A phenylalanine on a loop of the target, a disulfide oxidoreductase, offers its ring to a 66-residue helical minibinder. Around it lie acidic side chains, a tyrosine and stretches of backbone available for hydrogen bonding, which the binder meets with its second and third helices.

Target sequence: MEHVSVVVYGADVICASCVNAPTSKDIYDWLQPLLKRKYPNISFKYTYIDITKDNDNLTDHDLQFIERIEQDELFYPLITMNDEYVADGYIQTKQITRFIDQKLVNE

Starting binder sequence: NPLPDVREIRRLVAYALRTGEYRRIIPRLFNVRNRALEELPDEADRERVRREGNAAIRALQALAAQ

All structures and binding outcomes here come from computer prediction, and none has been measured. Each variant is built from the working design, meaning the best so far, and is compared with it. Substitutions are always in the binder.

## Positions 30, 34 and 57

In helix 2, binder F30 rests against target F75, G89 and Y90, while N34 only grazes target Y90, Q92 and Q95. Binder I57, in helix 3, also meets F75. What happens with F30R, N34M and I57M together?

The calculation strongly disfavors this variant and gives it no reliable placement on the target. A charged arginine among aromatic rings is a plausible cause, though the methionines may contribute.

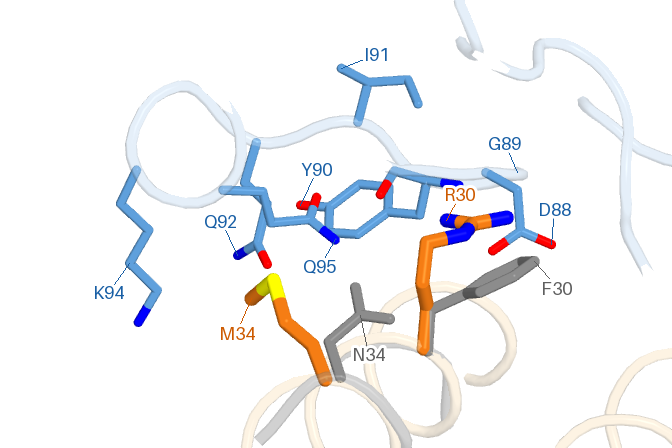
F30R and N34M overlaid on the earlier pose near target D88, Y90 and Q95, with old side chains gray, new ones orange and target residues blue. Throughout, dashed lines are the polar contacts of just the one model drawn; the text goes by what most predictions agree on, which may be fewer bonds.

## Positions 54 and 58

On helix 3, N54 hydrogen-bonds to the backbone of target E73. Binder R58 bonds to the backbone of target D72 and L74 and forms a salt bridge with D72. Both touch target F75. Can the nonpolar substitutions N54F and R58A serve here?

They are predicted to diminish binding greatly, and no dependable complex emerges. Neither new side chain can make those polar bonds, which probably matters.

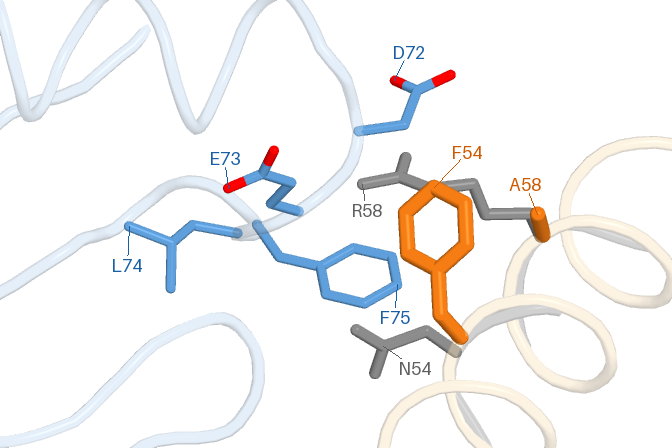
R58A and N54F overlaid on the earlier pose beside target D72, E73, L74 and F75.

## Lysine at 23

Binder R23, in helix 2, hydrogen-bonds to the backbone of target A16 and lies against S17 and V19. Does R23K, which keeps the charge, make a difference?

It is predicted to be harmless but no real gain, so arginine stays. Lysine retains only the S17 contact, suggesting that the others contribute little.

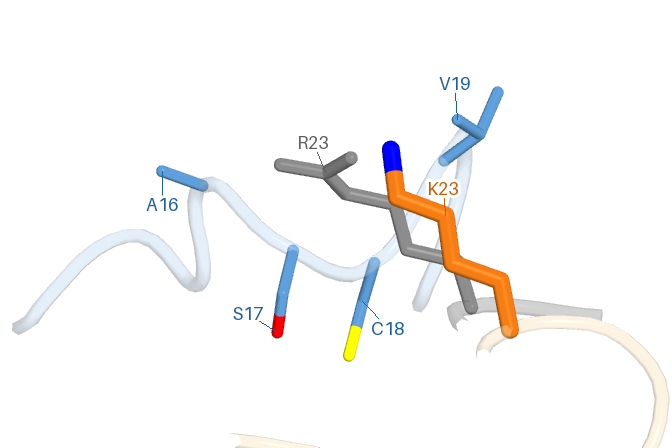
R23K beside target A16, S17, C18 and V19.

## Two prolines

P2, in binder helix 1, has no lasting contact with the target, whereas P27 in helix 2 leans on target Y90. How do P2A and P27R fare?

By the score they change little, and neither is kept. Binder A2 stays out of contact, R27 still meets Y90, and R23 loses touch with target V19. Arginine's hydrocarbon stem may stand in for the proline ring.

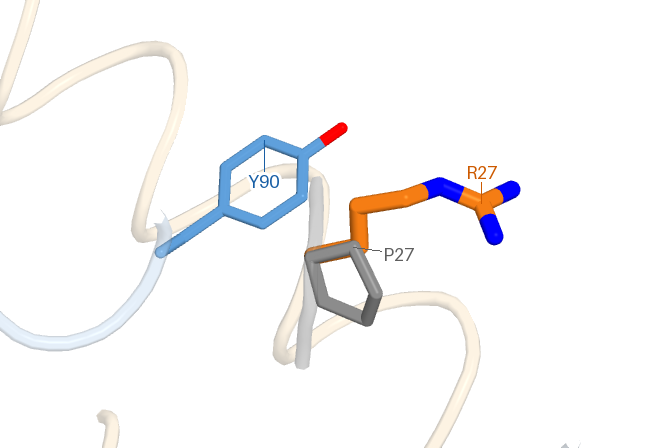
P27R beside target Y90.

## Leucine at 30

F30L keeps a hydrophobic side chain where the binder meets target F75, G89 and Y90. Is that enough?

The variant is far inferior by the score, and its position on the target is uncertain. This substitution comes alone, so the loss traces to position 30. Leucine probably lacks the reach and flat face needed to fit among the target's rings.

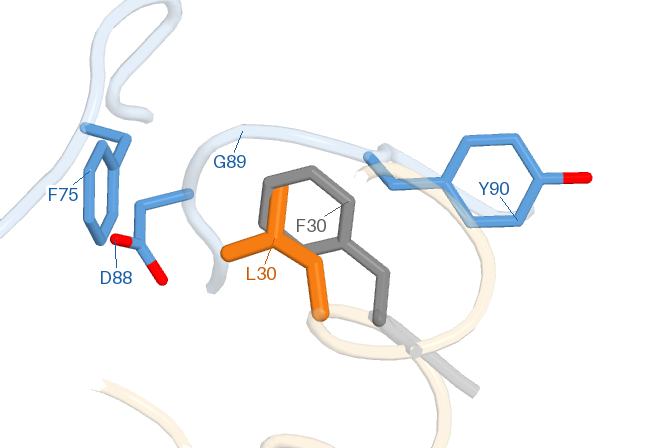
F30L with target F75, D88, G89 and Y90.

## Positions 10, 25 and 42

Binder R10 in helix 1, I25 in helix 2 and D42 in a loop make no consistent contact with the target. What should we expect from R10E, I25T and D42S?

Together they are predicted to boost binding, and all three enter the working design. The new residues also lack steady contacts, so direct interactions do not explain the gain.

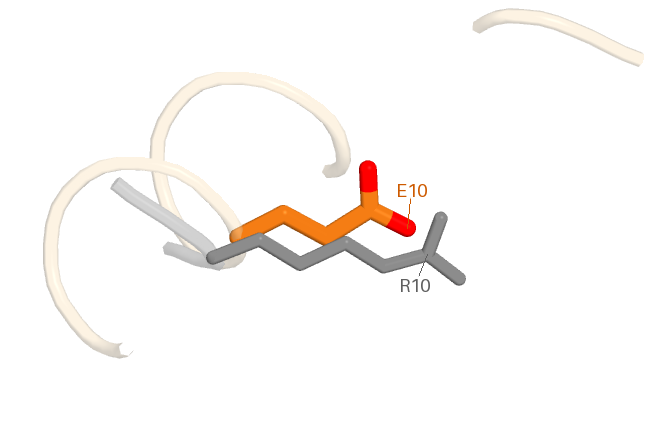
R10E, with no target residue near enough to be drawn.

## Positions 50, 57 and 58

In helix 3 of the working design, R50 hydrogen-bonds to target Y85 and pairs with D88. Binder I57 and R58 lie against target F75, with R58 also holding target D72 and the L74 backbone. What do R50K, I57E and R58W do?

Much weaker binding is predicted, without a trustworthy pose. Placing a charge against F75 and removing the salt bridge to D72 could each be costly, but the three substitutions cannot be separated.

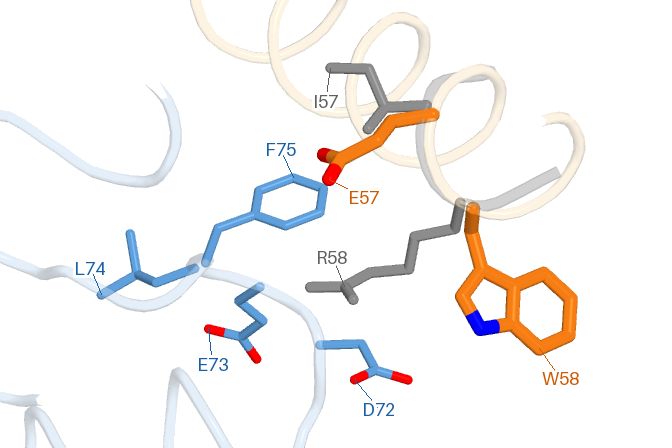
R58W and I57E overlaid on the earlier pose near target D72, E73, L74 and F75.

## Aspartate at 34

Binder N34 now hydrogen-bonds to the backbone of target Y90 and rests against Q95. How does N34D, similar in shape but negatively charged, compare?

The calculation favors it, and it is carried forward. D34 hydrogen-bonds to target Q95, despite sitting near the like charge of target D88. Elsewhere, binder E38 gains packing against target R98, and binder R23 loses its contact with target V19. The added charge may suit the target helix bearing Q95 and the positive R98 well enough to offset any repulsion.

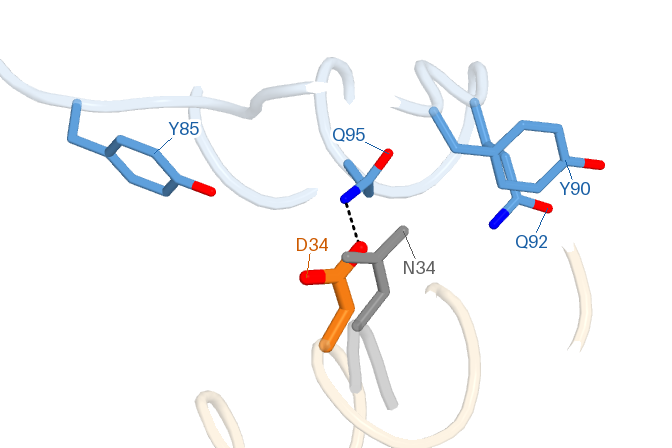
N34D with target Y85, Y90, Q92 and Q95.

## Positions 57 and 65

Along helix 3, I57 presses on target F75 and A65 just brushes target S17. Is there room for the larger side chains of I57W and A65T?

The pair is predicted to be very harmful, leaving no convincing bound arrangement. Tryptophan may crowd F75, although a cost from threonine, a poorer helix former than alanine, cannot be excluded.

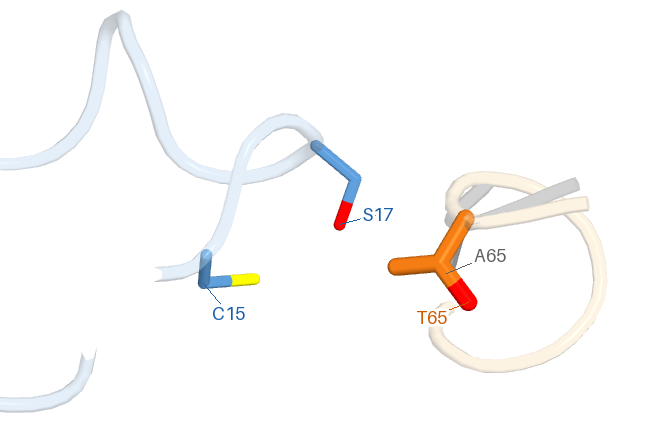
A65T overlaid on the earlier pose near target C15 and S17.

## Positions 27 and 33

Binder P27 touches target Y90. Farther along helix 2, R33 engages target D88 through both a salt bridge and a backbone hydrogen bond. What follows from P27V and R33Y?

This variant is heavily disfavored by the calculation and cannot be placed reliably. Since position 27 has already tolerated arginine, the lost charge at 33 is the likelier cause, though valine is not tested alone.

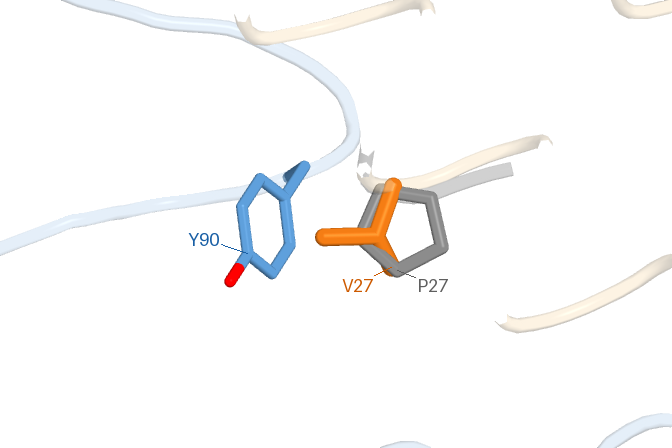
P27V overlaid on the earlier pose beside target Y90.

## Positions 33, 50 and 61

Binder R33 and R50 both form salt bridges with target D88. R50 also bonds to the backbone of target E73, close to the positive target R68, while Q61 in binder helix 3 skims target F75. How does the site respond to R33K, R50M and Q61R?

Predicted binding diminishes sharply, and the complex is poorly defined. Methionine cannot pair with D88, and lysine may not reproduce arginine's hydrogen bonds. The part played by Q61R is unknown.

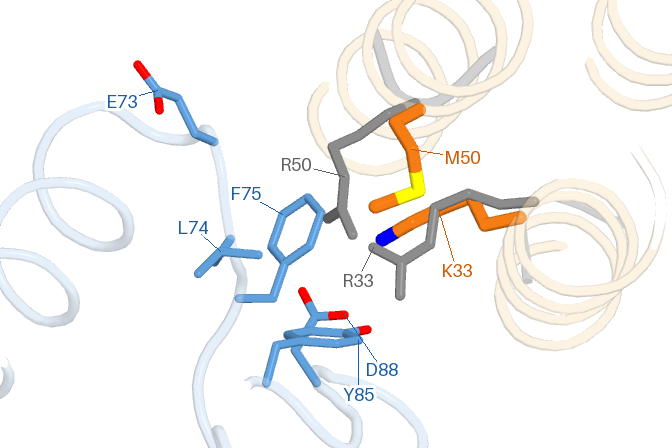
R33K and R50M with target E73, F75, Y85 and D88.

## Positions 31, 34 and 47

On helix 2, N31 hydrogen-bonds to target Q92 and D34 to target Q95. E47, on helix 3, has no regular partner in the target. What if N31D and D34N move the negative charge one turn, and E47D comes with them?

The result is inferior by the score and is set aside. Binder D31 still bonds to Q92, N34 bonds to Q92 and Q95, and R50 gains a bond to target Y85. These contacts do not explain the decline. Because asparagine can also bond to Q95, aspartate's earlier advantage may lie in its charge.

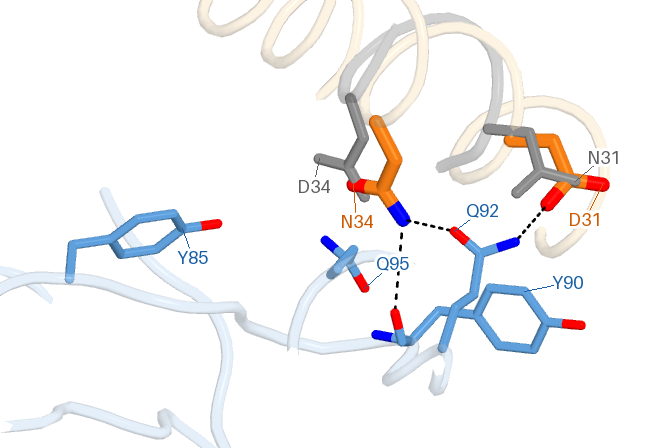
D34N and N31D with target Y85, Y90, Q92 and Q95.

## Positions 3 and 64

Neither L3 in helix 1 nor A64 in helix 3 of the working design keeps a steady hold on the target. Do L3M and A64L matter?

This variant is predicted to bind more tightly and becomes the working design. Binder M3 remains out of contact, while L64 reaches target A16 and S17. The added packing is a tempting explanation, but this pair does not isolate it.

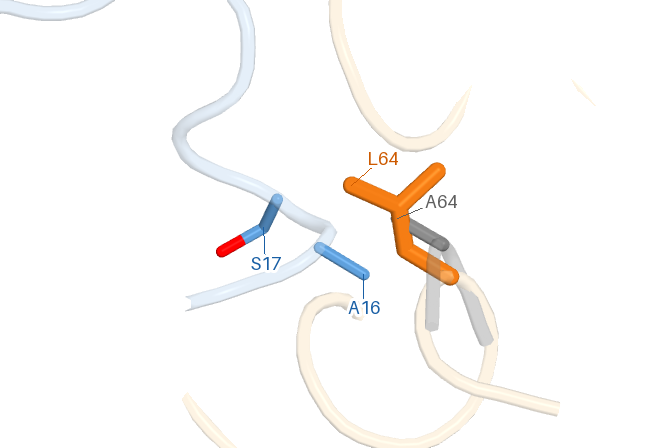
A64L beside target A16 and S17.

## Positions 31, 54 and 65

Binder N31 bonds to target Q92, N54 bonds to the backbone of target E73 and touches F75, and A65 barely reaches target A16. What comes of N31H, N54Y and A65G?

By the score, the combination is far inferior. Binder H31 keeps the Q92 bond and adds contact with target Y90, Y54 bonds to target D72 and lies against D72, E73 and F75, and G65 still grazes A16. Binder R50 gains contact with E73 and escapes target R68, but loses its salt bridge to target D88. The backbone bonds from binder positions 54 and 58 to E73 and D72 also disappear. Bulky tyrosine may disturb this network, and glycine may loosen the helix.

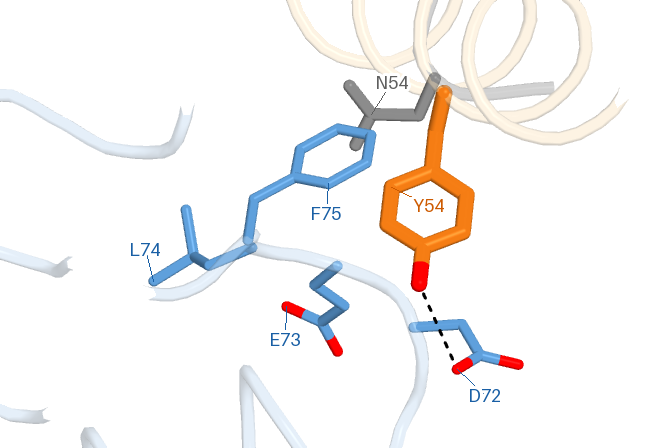
N54Y with target D72, E73, L74 and F75.

## Methionine at 30

F30M puts a long, flexible hydrophobic side chain where the binder's ring meets target F75, G89 and Y90. Can it mold itself to that surface?

The substitution is predicted to be very harmful, and no credible pose is found. As with leucine, this suggests that the site needs the ring's shape as well as its hydrophobicity.

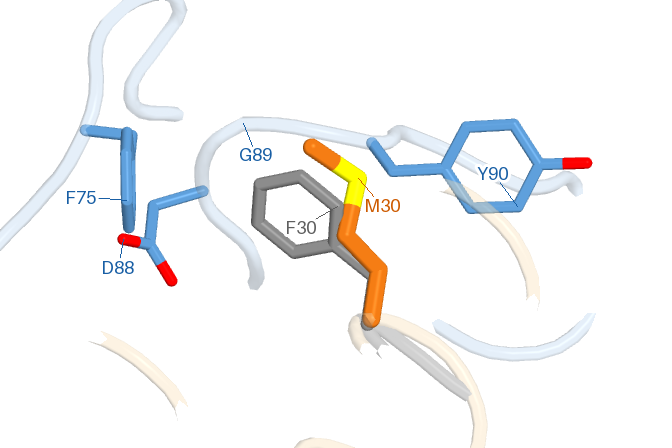
F30M overlaid on the earlier pose among target F75, D88, G89 and Y90.

## Aspartate at 64

Binder L64 sits against target A16 and S17. What does L64D, with its short charged side chain, do there?

The calculation rates the two about equally, and leucine stays. D64 makes only glancing contact with S17, so leucine's packing appears dispensable, and the earlier gain from L3M with A64L remains unexplained.

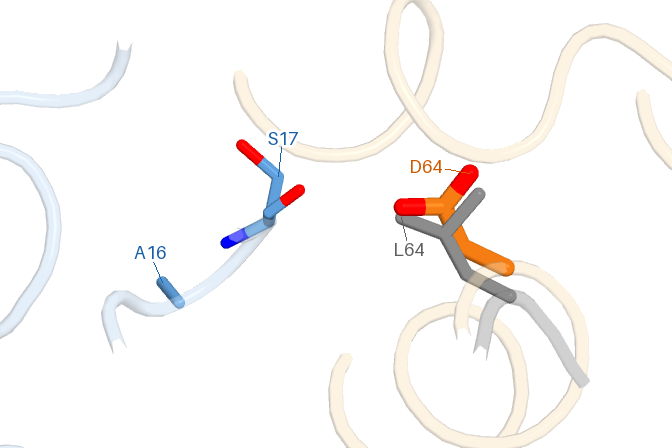
L64D beside target A16 and S17.

## What the predictions favor

The best design carries L3M, R10E, I25T, N34D, D42S and A64L. It is far superior to the start by the score, and its interface is predicted with confidence.

Its sequence: NPMPDVREIERLVAYALRTGEYRRTIPRLFNVRDRALEELPSEADRERVRREGNAAIRALQALLAQ

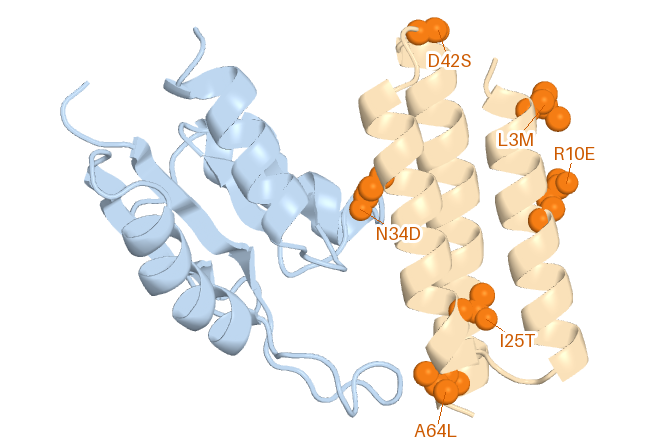
The whole final complex, with the target pale blue, the binder pale orange and side chains that differ from the start as orange spheres.

Against this target, the predictions most clearly favor phenylalanine at binder position 30, set against target F75, G89 and Y90. Beside it they favor a moderately sized hydrophobic residue, I57. Polar side chains surround this center: binder R33 and R50 pair with target D88, binder R58 pairs with target D72, and the compact N54 bonds to the backbone of target E73. Support for these neighbors of F30 is less direct, since each is changed only in combination.

Toward the edge, the predictions favor aspartate at 34 near target Q95, with binder N31 bonding to target Q92 and binder E38 pairing with target R98. Positions 23, 27 and 64 each tolerate at least one alternative. The predictions argue against replacing the ring at 30 with leucine or methionine, and against combinations that remove the arginines facing the target's aspartates or add bulk or charge at 54 and 57.